The target is a peroxiredoxin family protein with this sequence: MNIPSVEFIFVRQKDCNDKAFGFDKINSVDLLGKGKHVVFALPGAFTPTCTQFQLPSYEASYNNFKEEGIDEVWCISVNDGFVMNAWQKELGIEKVKLIPDGNAMWTGLMNQLVTKNDKGFGLRSWRYACVIEDGVITKMFEEPGKVDDADEDPYEVSYPENVVNWIRTGETF

The starting design is a 77-residue minibinder: HDLDAVLARVEELLRAMVAAGHSPVEKQQLRVRIAEDLREKFGFSAKEIRELRRAYFKILKRILAEASGLSPSDLSY

Predicted structure:
Amino acid sequence: MNIPSVEFIFVRQKDCNDKAFGFDKINSVDLLGKGKHVVFALPGAFTPTCTQFQLPSYEASYNNFKEEGIDEVWCISVNDGFVMNAWQKELGIEKVKLIPDGNAMWTGLMNQLVTKNDKGFGLRSWRYACVIEDGVITKMFEEPGKVDDADEDPYEVSYPENVVNWIRTGETF
Amino acid sequence: HDLDAVLARVEELLRAMVAAGHSPVEKQQLRVRIAEDLREKFGFSAKEIRELRRAYFKILKRILAEASGLSPSDLSY
């Protein structure tokens, strides 16, 4: 499957608390269309599993991805760029790059958009990871049971060690 | 291998790290290092490493819930 072509809208902030900011529009094909990339997606910035487990584990595993020839590792969430920038700062993320999919266009076209109304989240991404080579999705690690307003929030397959092992061996855990 | 002994030591270390205010990245760095050592130095199988990761996740969720007065289910998402 080819990656969807969408405009990501980043918030440029020179100073994290600065009153001056801008919006940078970058097409997904320009960002991910060449080279080898890992994208992981999660239900929301600042939420507990995303904050304590998923994003930090990709940061901790970043060098393992580089050793396997991955050019960049990206975190996607249905949040605006202000929220994503603040989350990055809060966690001290230095290597993983955060993508604000605030209008949910990427997430919708990836068929990963779900409702999470029981927590007041609204429209959010299902949890997954994928490997992208020259704009082609070569492997999906989608958490099981994708449905609107799911009772569970699994984190069983989209963790970084599973993705790294598949890149190394062609096998999953 | 004695996975129960490994997990008991891991829980002890995680409790100390949470009490000391270690960052989420630092706690996950511990997990990555332990998994590498067990595979390379102690010959743990891929299945055993997966079991370690699942147990680590449950242990850390429990510790974090205790530290914040929440249930582990409140740490989903």
């Amino acid at each position: 499957m080819n990656i969807p072509s969408v405009e990501f809208i980043f918030v440029r902030q020179k100073d994290c608390n600065d009153k001056a900011f801008g919006f940078d529009k970058i097409n997904s094909v320009d960002l991910l269309g060449k080279g080898k990339h890992v994208v992981f997606a999660l239900p929301g910035a600042f939420t507990p599993t995303c904050t304590q487990f998923q994003l930090p584990s990709y940061e901790a595993s970043y060098n393992n991805f580089k050793e396997e020839g991955i050019d960049e590792v990206w975190c996607i969430s249905v949040n605006d760029g202000f929220v994503m920038n603040a989350w990055q700062k809060e966690l001290g993320i230095e290597k993983v790059k955060l993508i604000p999919d605030g209008n949910a266009m990427w997430t919708g076209l990836m068929n990963q958009l779900v409702t999470k109304n029981d927590k007041g989240f609204g429209l959010r991404s299902w949890r997954y990871a994928c490997v992208i080579e020259d704009g082609v999705i070569t492997k999906m690690f989608e958490e099981p049971g994708k449905v609107d307003d799911a009772d569970e929030d699994p984190y069983e397959v989209s963790y970084p060690e599973n993705v790294v092992n598949w890149i190394r061996t062609g096998e999953t855990f | 291998h004695d996975l129960d002994a490994v997990l008991a030591r891991v829980e002890e270390l995680l409790r100390a790290m949470v009490a000391a205010g270690h960052s989420p990245v630092e706690k996950q760095q511990l997990r990555v290092r332990i998994a590498e050592d067990l595979r390379e130095k102690f010959g743990f199988s891929a299945k055993e490493i997966r079991e370690l990761r699942r147990a680590y996740f449950k242990i850390l969720k429990r510790i974090l819930a205790e530290a914040s007065g929440l249930s582990p289910s409140d740490l989903s998402y």

Every structure and binding outcome described here is a computational prediction, not a measurement.

## Candidate 1: P24->I

P24, on the binder's second helix, rests against the target's Q52, P56 and L91. With P24->I in place, predicted binding is diminished, and the starting design remains the incumbent.

The model no longer places the binder with confidence, so there are no new contacts to read. Proline's compact ring may fit here in a way that branched isoleucine cannot.

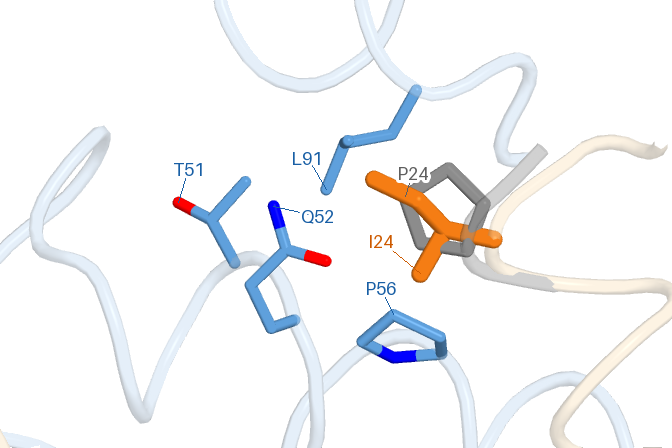
P24->I, with the old side chain in gray, the new one in orange, and target residues T51, Q52, P56 and L91 in blue. In every panel, a dashed line is a polar contact in that particular model; a bond that most other predictions lack is treated as absent in the text.

## Candidate 2: Q28->L

One turn along, the binder's Q28 hydrogen-bonds to the backbone of target Q52 and touches target F53, P56 and S57. Our model suggests that Q28->L hinders recognition of the target, so it is dropped.

Again, no reliable binding arrangement emerges. Leucine removes the polar amide and adds a branched, greasy tip, and this candidate alone cannot tell us which matters.

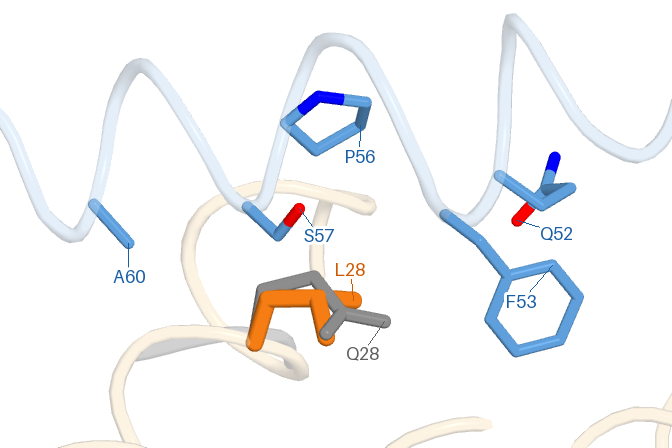
Q28->L beside target residues Q52, F53, P56, S57 and A60.

## Candidate 3: R54->E

R54, on the binder's third helix, forms a salt bridge with target E156. Reversing its charge with R54->E is predicted to be neutral for binding, and the incumbent stays.

The glutamate finds no lasting partner, and binder Y77 loses a backbone hydrogen bond to target C50. The salt bridge seems to contribute little, as often happens when water competes for the charges.

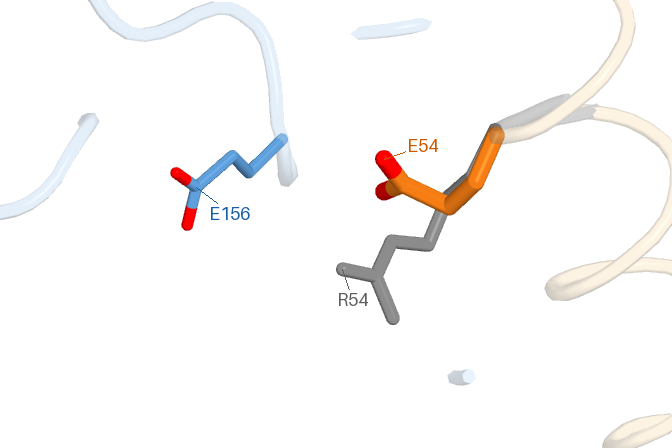
R54->E and target residue E156.

## Candidate 4: Q28->M

Methionine now replaces binder Q28, the glutamine that bonds to the target's Q52 backbone and lies against its F53, P56 and S57. The predicted change in binding is essentially none, so glutamine is retained.

Methionine keeps the packing but loses the hydrogen bond, while binder R31 gains one to target S57. The glutamine's bond therefore looks dispensable. Leucine's trouble was more likely its shape, since the flexible, unbranched methionine is tolerated.

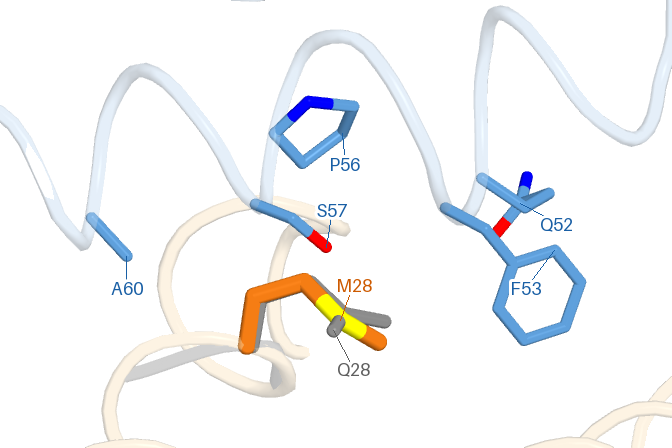
Q28->M among target residues Q52, F53, P56, S57 and A60.

## Candidate 5: R53->Y

The binder's R53, on the third helix, hydrogen-bonds to the backbone of target Y155 and leans on target Y159. In the presence of R53->Y, modelled binding appears enhanced, and this candidate becomes the incumbent.

Tyrosine preserves those interactions and also packs against Y155. Elsewhere, binder E36 forms a salt bridge with target R168, while binder I49 meets target F173 and binder R50 hydrogen-bonds to that residue's backbone. An aromatic ring probably suits this aromatic patch, and its hydroxyl can still donate a hydrogen bond.

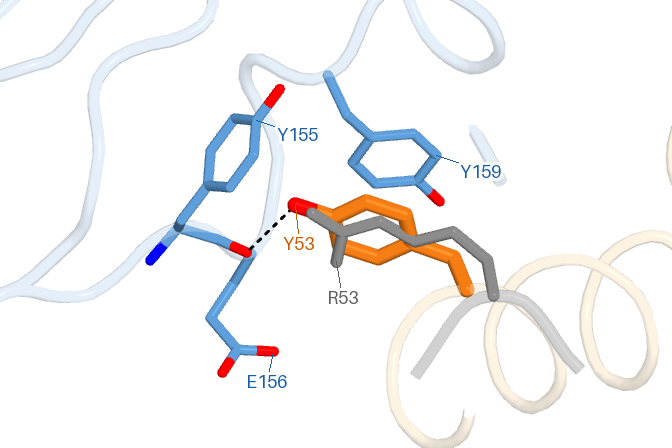
R53->Y with target residues Y155, E156 and Y159.

## Candidate 6: R31->K

On the second helix, binder R31 makes a salt bridge with target E161. Our model suggests that R31->K greatly enhances recognition of the target, and it joins R53->Y in the incumbent.

Lysine keeps the salt bridge, and binder Y53 now reaches target E161 and F173. Some contacts disappear: binder Q28 with target F53, binder E36 with target R168, and binder A46 with target F173. One plausible reading is that lysine supplies the same charge with a smaller head group, leaving Y53 room to settle against the target.

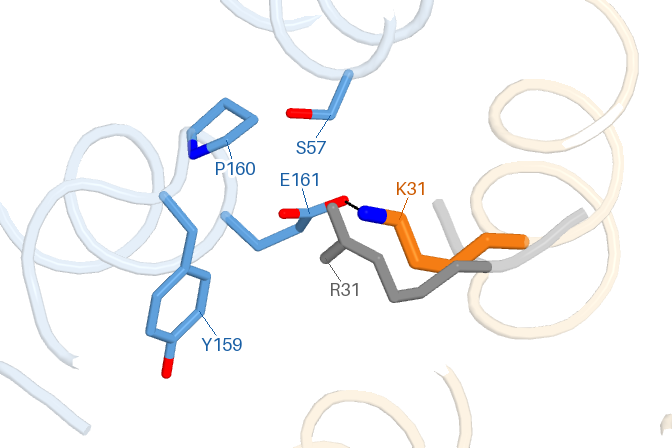
R31->K near target residues S57, Y159, P160 and E161.

## Candidate 7: Q28->A

In the incumbent, Q28 still bonds to the backbone of target Q52 and touches target P56 and S57. Trimming it with Q28->A is predicted to be neutral for binding, and the replacement is not kept.

Alanine contacts only P56, but binder K31 gains a hydrogen bond to target S57 and binder Y56 meets target F53. These may compensate for the missing atoms. As with methionine, the amide appears optional.

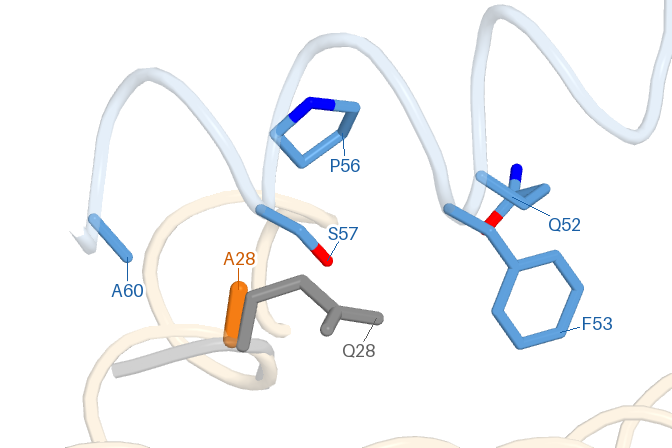
Q28->A facing target residues Q52, F53, P56, S57 and A60.

## Candidate 8: A46->R

A46, early in the binder's third helix, only grazes target F173. For A46->R, the computed binding shows no real change, and the incumbent stands.

Arginine lies against F173 and forms a salt bridge with target E171. The cost of immobilizing a long, well-hydrated side chain may cancel whatever those contacts offer.

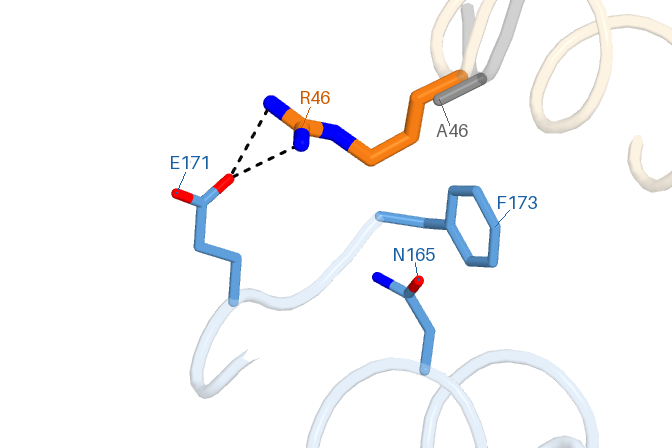
A46->R with target residues N165, E171 and F173.

## Candidate 9: S76->D

S76 sits in the binder's C-terminal loop, in faint contact with target P48, T49 and D153. With S76->D present, predicted binding is enhanced, and the incumbent now carries R31->K/R53->Y/S76->D.

The aspartate presses against target D153, bringing negative charges together, and binder Y77 loses its backbone hydrogen bonding to target T49. Both would ordinarily look like costs, so the contacts do not explain the gain.

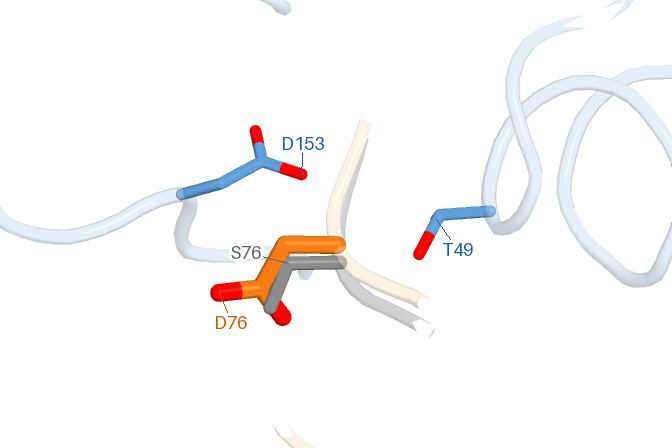
S76->D beside target residues T49 and D153.

## Candidate 10: L60->H

L60, on the binder's third helix, sits against the ring of target F53. Our model suggests that L60->H hinders recognition of the target, so leucine stays.

Histidine still touches F53, but touching is not the same as matching. Its ring nitrogens need hydrogen-bond partners, and sheltering them against a phenylalanine probably costs more than burying leucine does.

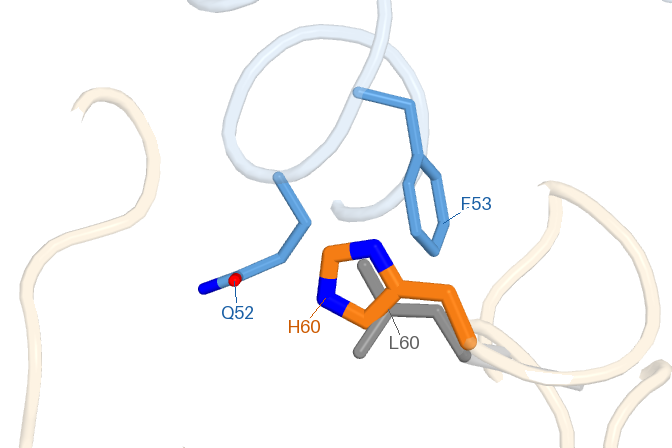
L60->H next to target residues Q52 and F53.

## Candidate 11: F57->Y

On the same helix, binder F57 nestles against target F53 and Y155. Adding a hydroxyl through F57->Y is predicted to be unfavorable for binding, and the candidate is set aside.

Tyrosine keeps the same aromatic partners, but the binder's tail adjusts. Y77 regains a backbone hydrogen bond with target T49 and stops packing against target T47, and the charge of binder D76 is no longer close to target D153. The hydroxyl may be hard to accommodate in this largely nonpolar spot.

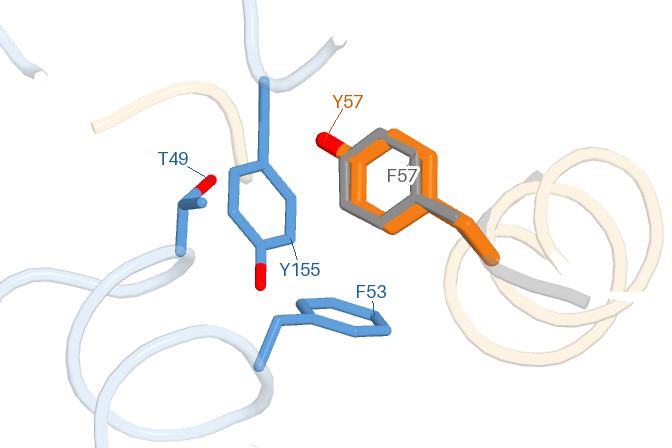
F57->Y among target residues T49, F53 and Y155.

## Candidate 12: A46->R

A46->R returns, this time on the incumbent that includes S76->D, where binder A46 still just brushes target F173. The expected change in binding is again negligible, and alanine remains.

Arginine lies along target E171 and F173 and forms the salt bridge with E171 once more. The same result in two backgrounds suggests that extra contacts here add little.

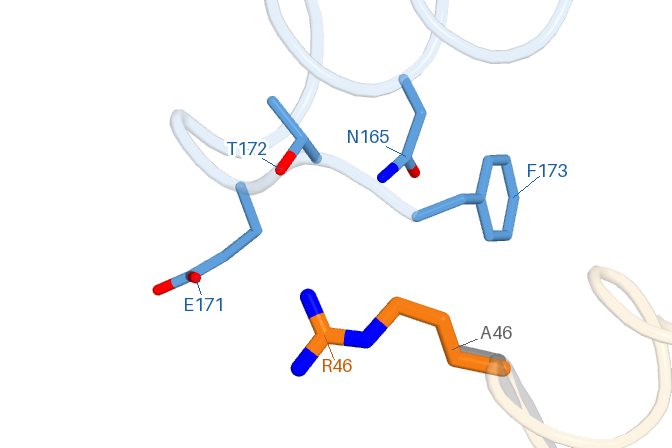
A46->R near target residues N165, E171, T172 and F173.

## Candidate 13: K61->P

K61 is another third-helix binder residue in contact with target F53. In the presence of K61->P, modelled binding appears sharply diminished, and the incumbent holds.

Proline still meets F53, and binder F57 picks up target Y159. However, binder Y53 loses Y159, binder P24 loses target L91, and binder Q28 loses its hydrogen bond to target Q52. Proline lacks the backbone NH that a helix relies on, so a distorted helix is the likely source of these scattered changes.

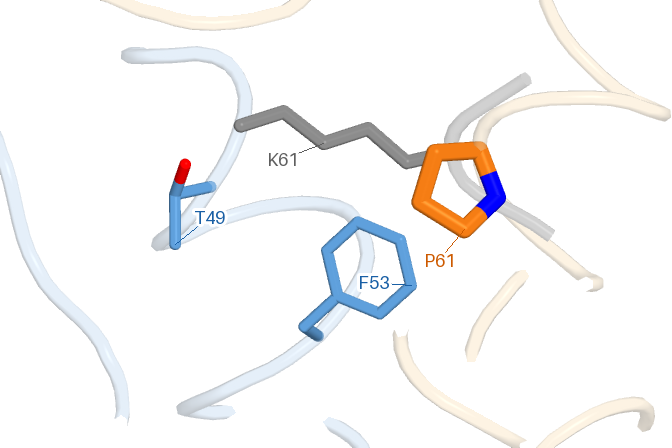
K61->P with target residues T49 and F53.

## Candidate 14: K27->Y

K27, on the binder's second helix, makes only glancing contact with target Q52. Our model suggests that K27->Y weakens recognition of the target, so it is not carried forward.

Tyrosine engages Q52 no more than lysine did. In the tail, binder D76 parts from target D153, and binder Y77 no longer packs against target T47. The ring brings no new contact, though nothing local explains the decline.

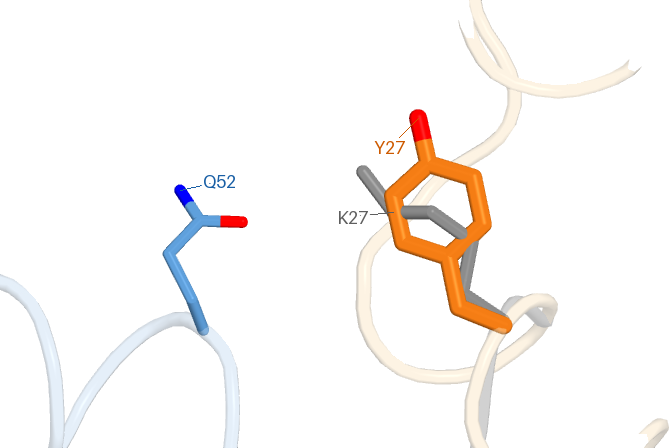
K27->Y and target residue Q52.

## Candidate 15: Y77->E

The binder's terminal residue, Y77, lies among target P43, T47, K116, K119, F121 and D153, with its backbone hydrogen-bonded to target T47, C50 and D153. Y77->E is predicted to be neutral for binding, and the incumbent keeps its tyrosine.

Glutamate retains much of the packing and those backbone bonds, adds one with target T49, and forms salt bridges with K116 and K119. The backbone of binder D76 also bonds to K119. These gains may be offset by the loss of the ring and by repulsion from nearby D153.

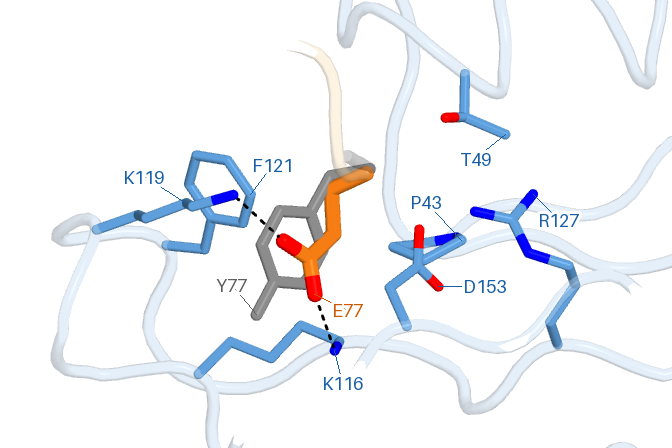
Y77->E among target residues P43, T49, K116, K119, F121, R127 and D153.

## Candidate 16: K31->V

This replacement puts valine at binder K31, the second-helix partner of target E161. The predicted change in binding is a large decrease, so lysine stays.

Short, uncharged valine makes no stable contact with the target. Binder Y53 also loses target F173 and binder D76 leaves target D153, although binder Y77 recovers backbone bonding to target T49. Arginine and lysine both reach E161, which suggests that a positive charge matters here. Valine's poor fit to helices may add to the penalty.

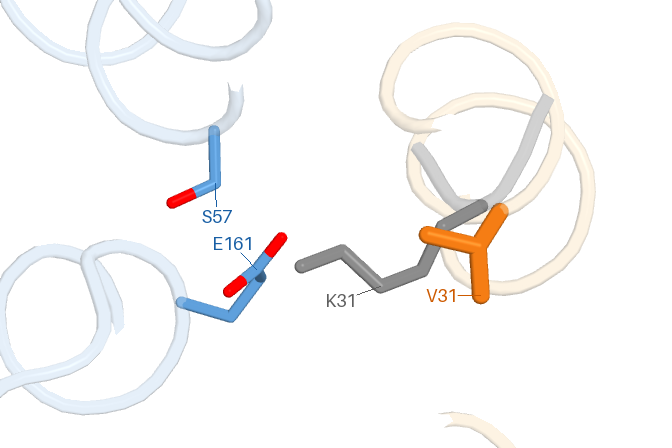
K31->V beside target residues S57 and E161.

## Candidate 17: Y77->F

Y77->F removes just the hydroxyl from the binder's terminal tyrosine, which contacts target P43, T47, K116, K119, F121 and D153. With this replacement, predicted binding is diminished, and the incumbent is unchanged.

Phenylalanine keeps T47, K119 and F121 and picks up target P48, but leaves P43, K116 and D153. Its backbone bonding switches to target T49, while binder L75 loses its backbone-to-backbone bond there and binder D76 loses D153. Since glutamate is tolerated, a polar tip may matter more than a ring for seating the tail.

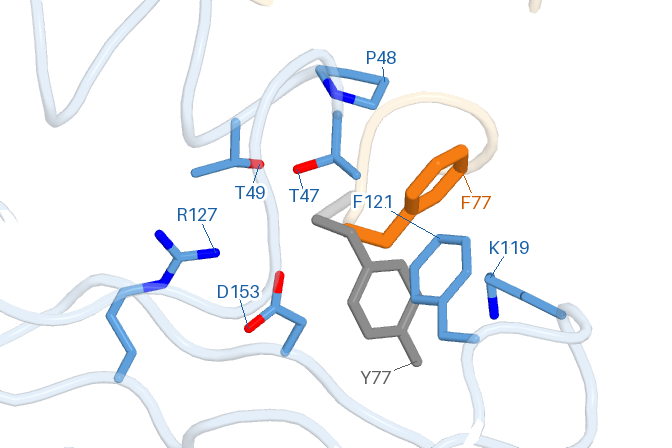
Y77->F among target residues T47, P48, T49, K119, F121, R127 and D153.

## What the target wants

The best design carries R31->K/R53->Y/S76->D and is predicted to bind far better than the start, with a confidently modelled interface.

Its sequence is: HDLDAVLARVEELLRAMVAAGHSPVEKQQLKVRIAEDLREKFGFSAKEIRELYRAYFKILKRILAEASGLSPSDLDY

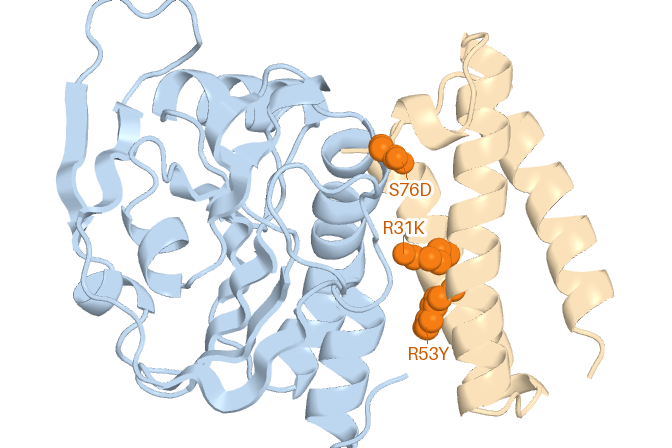
The whole final complex, with the target in pale blue, the binder in pale orange, and the side chains of R31->K/R53->Y/S76->D as orange spheres.

The predictions favor a positive side chain at binder position 31 to meet target E161, with lysine well ahead of both arginine and valine. At binder position 53, they prefer tyrosine to arginine against target Y159, E161 and F173. Around target F53, they favor an unbroken helix presenting nonpolar F57 and L60. Proline is preferred to isoleucine at binder position 24, while position 28 accepts glutamine, methionine or alanine.

In the binder's tail, L75 and Y77 hold the target through backbone hydrogen bonds and packing. The predictions favor aspartate over serine at 76, for reasons that remain unclear, and a polar-tipped residue such as tyrosine or glutamate at 77.

Salt bridges from binder positions 46 and 54 make little computed difference. The binder replacements that the predictions argue against are isoleucine at 24, tyrosine at 27, leucine at 28, added polarity at 57 or 60, phenylalanine at 77 and, most strongly, valine at 31 or proline at 61.